# A minibinder against the ribosomal protein mL43

The target was mL43, a protein of the large subunit of the mitochondrial ribosome, from the fungal group leotiomyceta. The sequence used may represent only one domain.

Target sequence: MPLEALRSVARAQNGVGAFILQCKRLDFHYCDWAGSSKGMNTFLTSTLPAFARKNPGIEISVSPRPGRHPIIRGSYINGKQRAICVRNMQPSEILEKTELLKGASV

The site spanned strands, a helix and neighbouring loops of the target. Its nonpolar side chains included Ile71, Ala83, Ile84 and Cys85 on the strands, Leu100 and Leu101 on the helix, and Ala104 and Val106 in the tail. Among and around them lay the basic residues Arg65, Arg68, Arg73, Lys80, Arg82, Arg87 and Lys97.

Starting binder sequence: MSERRRRRLIRRYMRIFRKHMRRFLREGKKSTIEAKEDLQFGIDDELERRLARRGEKVSDRMEVELWFIFNDEFDRWTN

Here is the predicted structure of the unmutated complex.
Amino acid sequence: MPLEALRSVARAQNGVGAFILQCKRLDFHYCDWAGSSKGMNTFLTSTLPAFARKNPGIEISVSPRPGRHPIIRGSYINGKQRAICVRNMQPSEILEKTELLKGASV
Amino acid sequence: MSERRRRRLIRRYMRIFRKHMRRFLREGKKSTIEAKEDLQFGIDDELERRLARRGEKVSDRMEVELWFIFNDEFDRWTN
């Protein structure tokens, strides 16, 4: 898609849905030993690989944050970030939040 | 969701936001990304707890709208 068309689509989304994915990066933080991260740890092995294959245009990083609750942080093309705490969530719920961050317009 | 429910939810969110924000400022915490996220998570947790007592939850659309409200208000209070 030409650069001018991309800018045109971004301007149009003020009253219309987004035609260009605004989310460029998702960061997943987990803790190997905390009970609150059990669902995230399962999600990372059971579900995230398929999500990543379906979304090759999104950078995905997975890294530990020992002793802290699991989070997903989205980074967007306008330089903004948004995080959701997913402590004690099941893998299906974490997928819902991942999709919400992916589809967010900034 | 009805506009009446939306306005009520936002009013409740703002009461919780102000309580947490006043504490945040009193404690003199730095406005780092992590501190801002922890503040937001604490506000979200309290709203969720209050709604759960009524059998209610925040819809995906409202979750996104509250993200914008939080960021706008945080900027207003920290400028």

This 79-residue minibinder faced the site with its second and third helices. All structures and binding outcomes described here were predicted by computer, not measured. Each round made one or more replacements in the parent sequence, the best binder so far, and was judged against it.

## 1. Gln40→Tyr

Gln40→Tyr, in binder helix 2, was predicted to bind much worse and was discarded. The glutamine had no steady contact with the target, and the variant could not be placed reliably, so the contacts did not explain the loss.

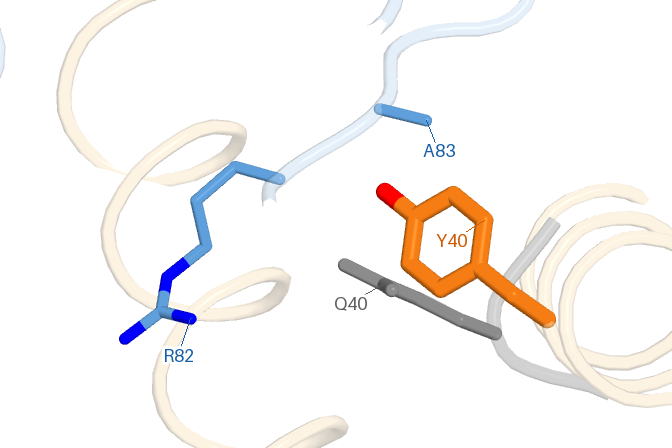
Gln40→Tyr near target Arg82 and Ala83, with the old side chain gray, the new one orange and target residues blue. Throughout, dashed lines are the polar contacts of just the one model drawn; the text goes by what most predictions agree on, which may be fewer bonds.

## 2. Asp44→Pro

With Asp44→Pro, predicted affinity was far lower, and the parent sequence stood. The aspartate had no persistent target partner, and the variant had no dependable binding arrangement. Proline lacks a backbone amide hydrogen and may have distorted helix 2.

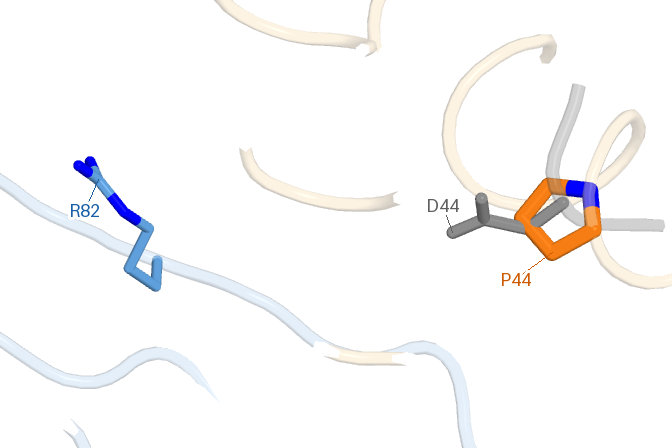
Asp44→Pro beside target Arg82.

## 3. Trp67→Tyr

Trp67→Tyr, in helix 3, underperformed in silico and was dropped. The tryptophan had rested against target Arg82, Ile84, Leu100 and Leu101, bridging strand and helix. The smaller phenol ring may have covered this patch less well, although the variant's placement was too uncertain to tell.

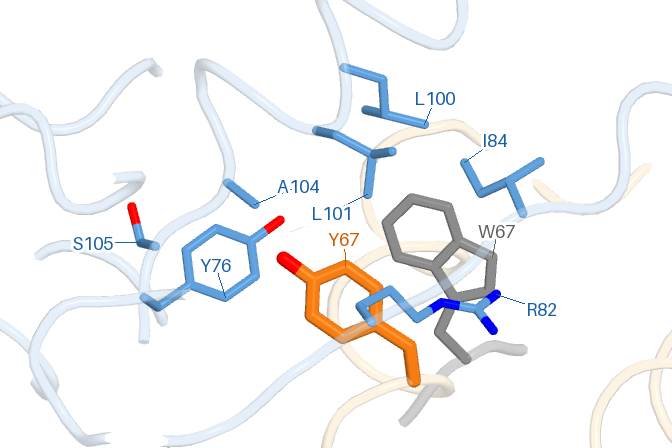
Trp67→Tyr among target Arg82, Ile84, Leu100 and Leu101.

## 4. Asn71→Asp

Asn71→Asp was predicted to improve binding and entered the parent sequence. The asparagine, in helix 3, had made no steady target contact, whereas the aspartate formed a salt bridge with target Arg82. The gain probably came from adding a complementary charge with almost no change in shape.

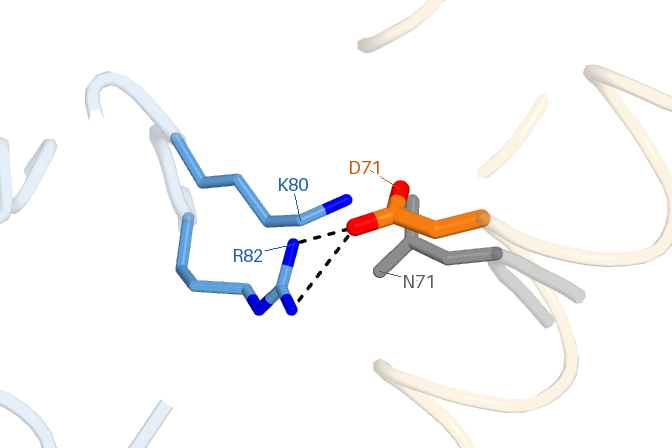
Asn71→Asp near target Lys80 and Arg82.

## 5. Trp67→Glu

Predicted affinity fell sharply with Trp67→Glu, which was rejected. The indole that had met target Arg82, Ile84, Leu100 and Leu101 was gone, and no reliable complex emerged. Burying a carboxylate on this largely nonpolar patch was presumably costly, even with an arginine nearby.

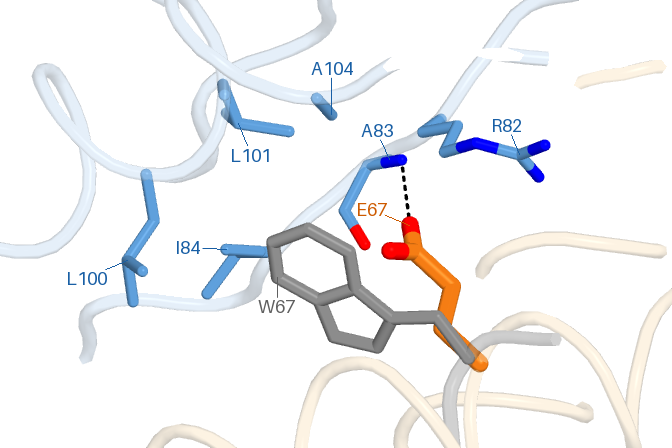
Trp67→Glu facing target Arg82, Ile84, Leu100 and Leu101.

## 6. Trp67→Tyr

Trp67→Tyr, now in the binder carrying Asp71, was predicted to bind much worse and was not kept. Tyrosine still touched target Arg82 and Ile84 but lost Leu100 and Leu101, and binder Asp60 also left Leu100. A new hydrogen bond from binder Gln40 to the backbone of target Ala83 apparently could not offset the reduced contact with the target helix.

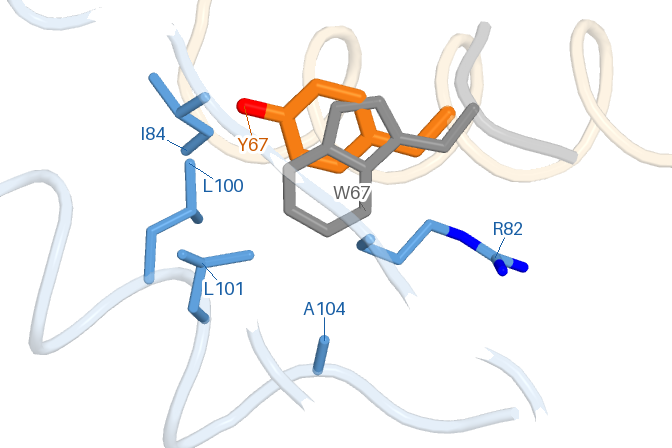
Trp67→Tyr with target Arg82, Ile84, Leu100, Leu101 and Ala104.

## 7. Glu63→Met

Glu63→Met, in helix 3, was predicted to impair binding, so the glutamate stayed. It had formed a salt bridge with target Lys97 while lying against Leu100, and methionine only grazed them. Binder Asp60 took over the pairing with Lys97, seemingly without making up for the glutamate's combination of charge and packing.

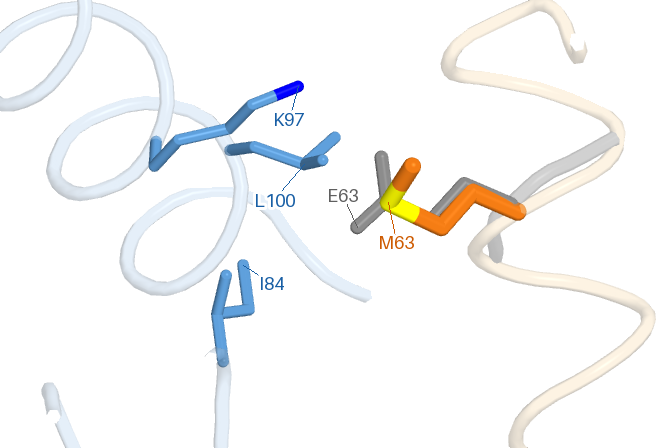
Glu63→Met near target Ile84, Lys97 and Leu100.

## 8. Phe41→Leu

Phe41→Leu, in helix 2, outperformed the parent sequence in silico and was carried forward. Leucine covered the same target residues as phenylalanine: Ile71, Ala83, Ile84 and Cys85. Elsewhere, binder Glu37 gained a salt bridge to target Arg65 and binder Trp67 reached target Ala104, while binder Phe68 lost contact with target Arg82. The smaller side chain may have let the helices settle differently while preserving the nonpolar contact.

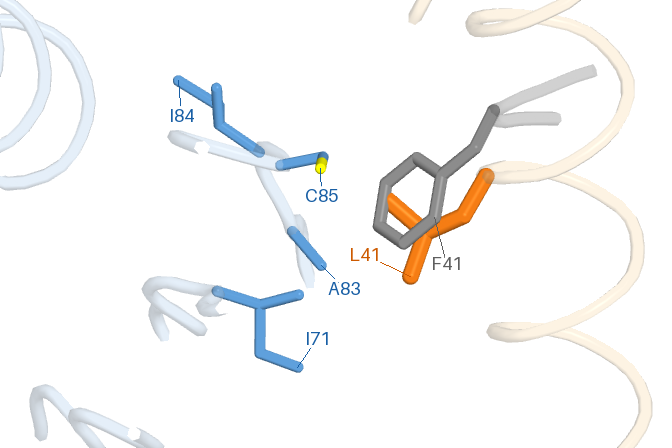
Phe41→Leu against target Ile71, Ala83, Ile84 and Cys85.

## 9. Glu37→Ser

Glu37→Ser gave a far lower predicted affinity and was set aside. From helix 2, the glutamate had paired with target Arg65 and Arg73 and leaned on Ala83. Serine offered only a hydrogen bond to Arg73. The loss of charge and reach probably outweighed a new contact between binder Ile33 and target Gln81.

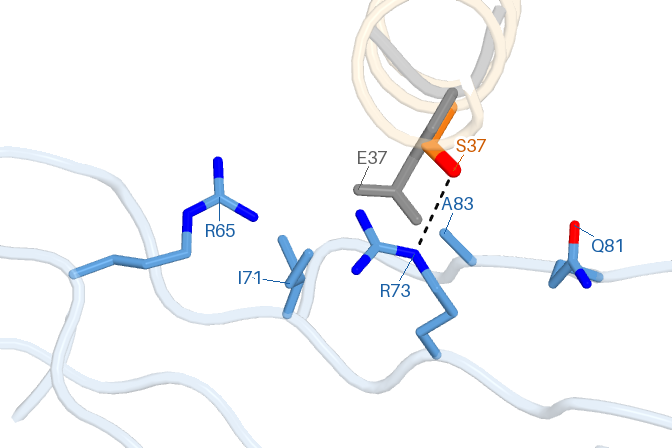
Glu37→Ser with target Arg65, Arg73, Gln81 and Ala83.

## 10. Arg5→Glu + Leu41→Phe + Phe68→Trp

The combination Arg5→Glu + Leu41→Phe + Phe68→Trp was predicted to bind better and became the parent sequence. Binder position 5, in helix 1, had no steady target contact before or after, and the restored Phe41 covered the same patch as leucine. The largest change in contacts was at position 68 in helix 3. Phenylalanine had touched only target Val106, but tryptophan also met Tyr76, Lys80 and Arg82 and hydrogen-bonded to the backbone of Ser105.

Binder Ile33 and Val64 gained contacts with target Arg73 and Ala104, respectively, while binder Glu37 lost its bridge to target Arg65. The indole, with its broad face and NH donor, was a plausible source of the gain, but this round could not separate the three replacements.

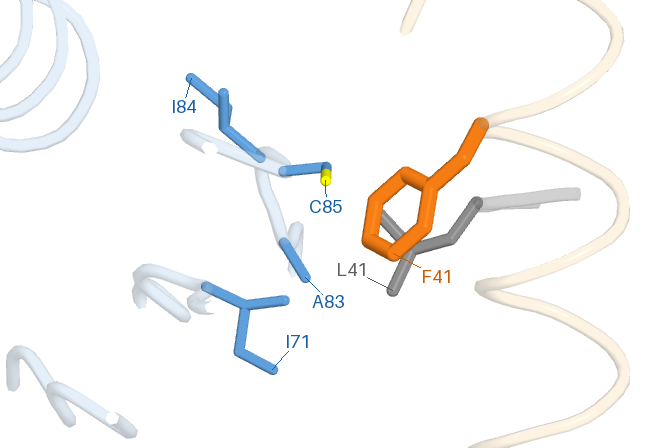
Leu41→Phe against target Ile71, Ala83, Ile84 and Cys85.

## 11. Phe41→Val

Phe41→Val lowered predicted affinity and was not retained. Valine kept contact with target Cys85 but lost Ile71, Ala83 and Ile84, suggesting that it was too short to span the patch. Binder Ile33 also left target Arg73. Added salt bridges, from binder Glu37 to target Arg65 and binder Asp72 to target Lys80, apparently did not compensate.

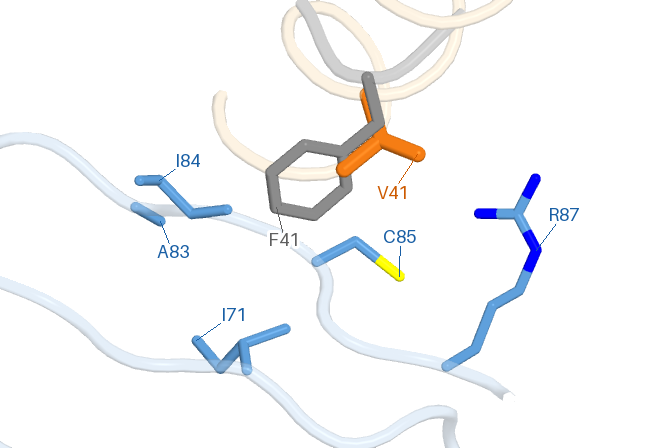
Phe41→Val with target Ile71, Ala83, Ile84 and Cys85.

## 12. Ile33→Asn + Asp60→Ala + Trp67→Glu

Ile33→Asn + Asp60→Ala + Trp67→Glu greatly underperformed in silico, leaving the parent sequence unchanged. Binder Ile33 had touched target Arg73, binder Asp60 had touched target Leu100, and binder Trp67 had covered target Arg82, Ile84, Leu100, Leu101 and Ala104. The variant could not be positioned with confidence. Round 5 suggested that Trp67→Glu alone could account for this, but the effects of the other replacements remained unknown.

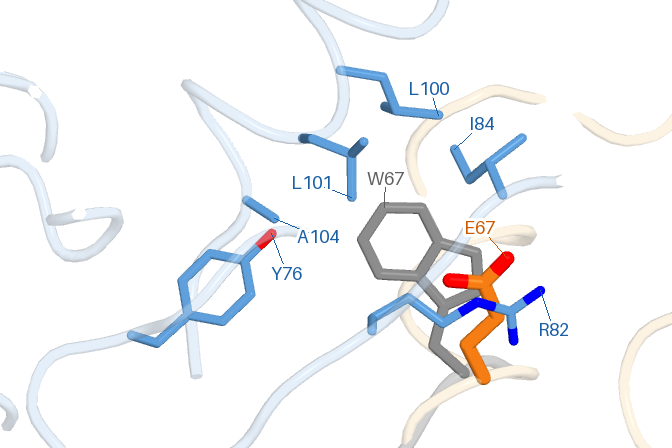
Trp67→Glu, with the variant laid onto the earlier design's pose, near target Arg82, Ile84, Leu100 and Leu101.

## 13. Asp44→Glu

Asp44→Glu was predicted to bind worse and was dropped. By this stage the binder's aspartate formed a salt bridge with target Arg82, and glutamate did too. The contacts therefore left the difference unexplained, although a longer, more flexible side chain may cost more to hold in place.

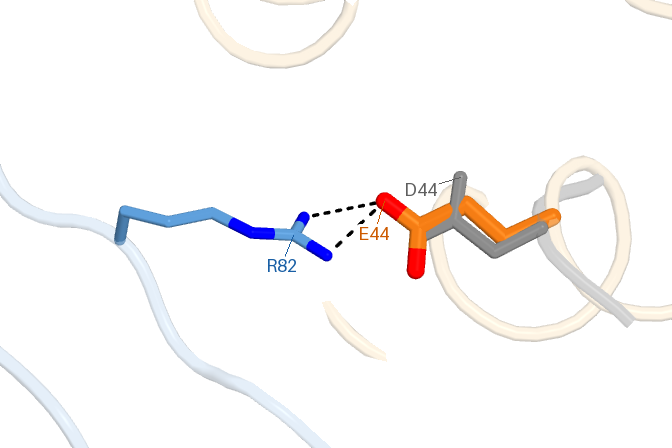
Asp44→Glu beside target Arg82.

## 14. Trp67→Tyr

Trp67→Tyr, this time next to binder Trp68, was predicted to impair binding severely and was rejected. Tyrosine retained target Arg82 and Ile84 but gave up Leu100, Leu101 and Ala104. Binder Glu37 and Asp72 gained salt bridges to target Arg65 and Lys80, respectively, yet extra ion pairs again seemed a poor substitute for nonpolar contact.

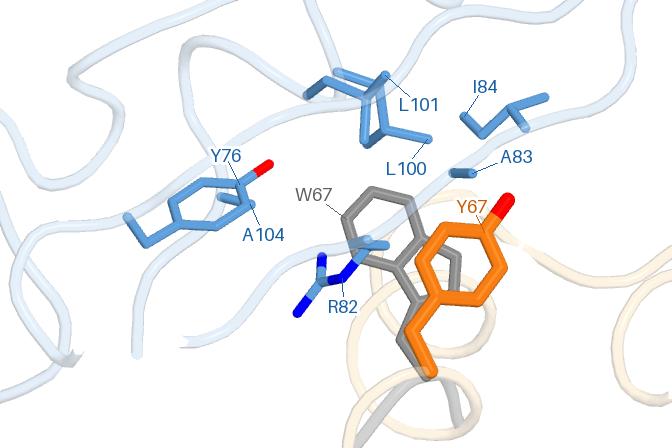
Trp67→Tyr among target Arg82, Ile84, Leu100, Leu101 and Ala104.

## 15. Phe41→Trp + Asp44→Tyr + Asp45→Tyr

For Phe41→Trp + Asp44→Tyr + Asp45→Tyr, predicted affinity was much lower, and none was kept. The binder sat differently, with its Trp41 against target His69, Cys85 and Arg87 and away from Ile71, Ala83 and Ile84. The aspartates' salt bridges to target Arg82 and Arg87 disappeared. Binder Tyr44 merely brushed Arg87, while binder Tyr45 hydrogen-bonded to His69. Added bulk on helix 2, lost charge or both could have been responsible.

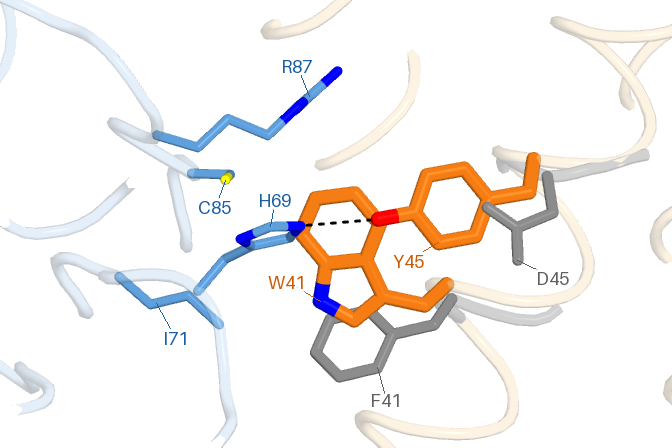
Phe41→Trp and Asp45→Tyr, with the old binder laid onto the new pose, near target His69, Ile71, Cys85 and Arg87.

## 16. Trp68→Leu

Trp68→Leu underperformed in silico, and tryptophan was retained. Leucine made only glancing contact with target Arg82 and Val106, losing Tyr76, Lys80 and the hydrogen bond to Ser105. Target Arg82 exchanged binder Gln40 and Asp44 for a salt bridge with binder Asp71, and binder Ile33 left target Arg73. This single replacement supported the inference that the indole had contributed in round 10.

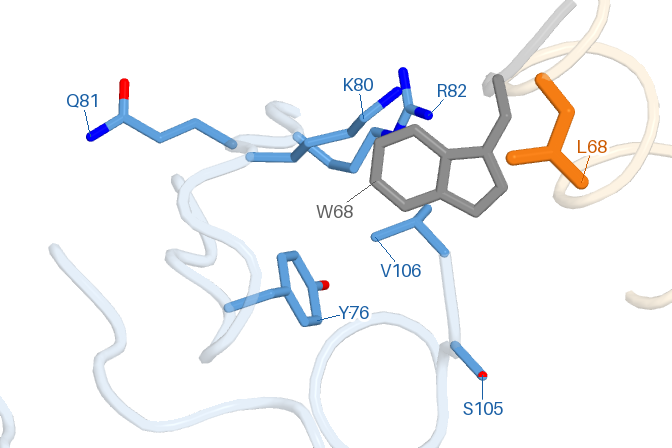
Trp68→Leu with target Tyr76, Lys80, Arg82, Ser105 and Val106.

## 17. Phe41→Ile

Phe41→Ile was predicted to bind worse and was discarded. Like valine, isoleucine kept only Cys85 of the target patch, and binder Ile33 lost target Arg73. Its isomer leucine had covered the whole patch, so the likely difficulty was shape: branching at the β-carbon places bulk close to the backbone.

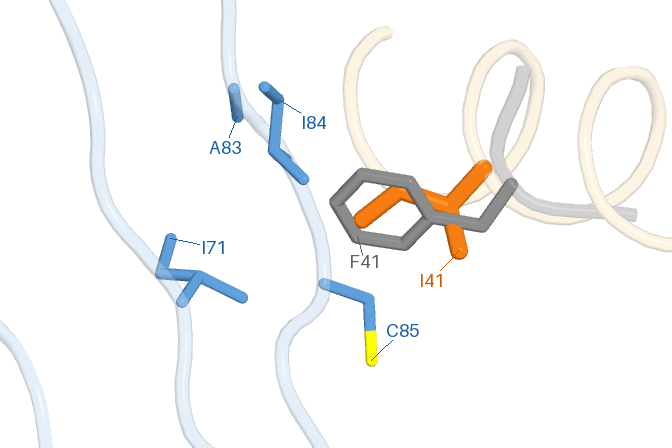
Phe41→Ile with target Ile71, Ala83, Ile84 and Cys85.

## 18. Asp44→Glu + Ser59→Asp + Trp68→Glu

Predicted affinity was lower with Asp44→Glu + Ser59→Asp + Trp68→Glu, and the parent sequence stood. Binder position 44 lost its salt bridge to target Arg82, while loop position 59 had no steady target contact in either form. Binder Glu68 only skimmed target Arg82 and Ser105, in place of the indole's broad contact and hydrogen bond.

Binder Val64 and Trp67 both lost target Ala104. Binder Gln40 moved from target Arg82 to a hydrogen bond with the Ala83 backbone, and binder Asp71 paired with Arg82. Rounds 13 and 16 suggested that the changes at both 44 and 68 could have contributed.

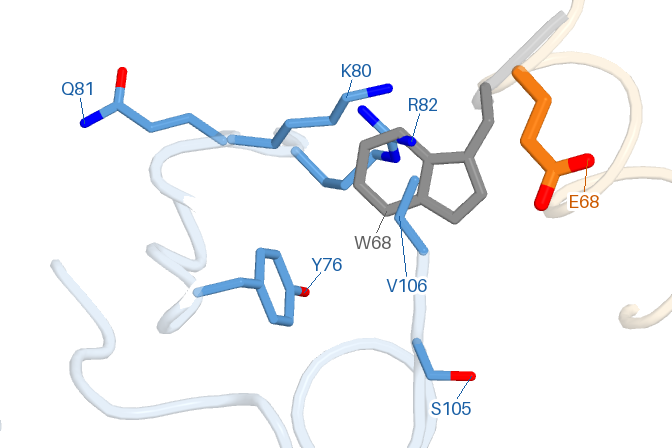
Trp68→Glu near target Tyr76, Lys80, Arg82, Ser105 and Val106.

## The final design

The best design was that of round 10, predicted to bind far better than the starting binder. It carried Arg5→Glu + Phe68→Trp + Asn71→Asp, with position 41 returned to phenylalanine.

Final binder sequence: MSERERRRLIRRYMRIFRKHMRRFLREGKKSTIEAKEDLQFGIDDELERRLARRGEKVSDRMEVELWWIFDDEFDRWTN

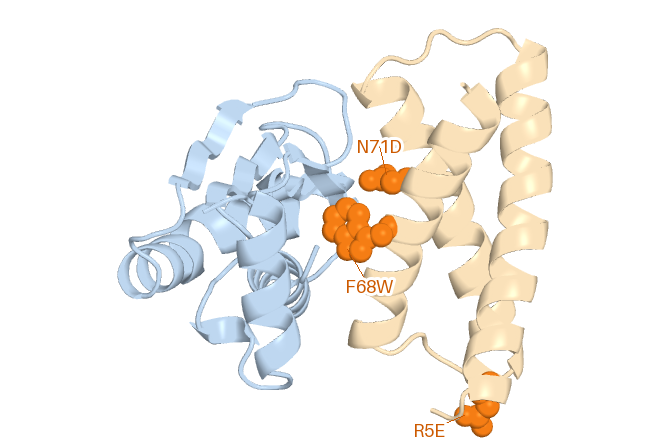
The final complex, with the target pale blue, the binder pale orange and side chains that differ from the start as orange spheres.

## What mL43 wants from a binder

The predictions favored adjacent tryptophans on binder helix 3. Trp67 spanned the target's strand and helix, from Arg82 and Ile84 to Leu100 and Leu101, and neither tyrosine nor glutamate could stand in for it. Binder Trp68 lay against target Tyr76, Lys80, Arg82 and Val106 and hydrogen-bonded to the Ser105 backbone. On helix 2, position 41 called for leucine or phenylalanine to cover target Ile71, Ala83, Ile84 and Cys85, with leucine ahead in the only direct comparison.

Around these anchors, the predictions favored acidic side chains facing the target's basic ones: binder Glu37 with Arg73, Glu63 with Lys97, and Asp44, in preference to glutamate, with Arg82. Binder Asp38 and Asp45 paired with target Arg68 and Arg87 but were never tested alone. Binder Asp71 helped when introduced, although its salt bridge was not a steady feature of the final interface.

The changes to avoid, by these predictions, were smaller or charged side chains in place of either tryptophan, β-branched residues at 41, and loss of the carboxylate at 37 or 63. Tyrosine at 40, proline at 44 and bulky aromatics placed together at 41, 44 and 45 were also strongly disfavored.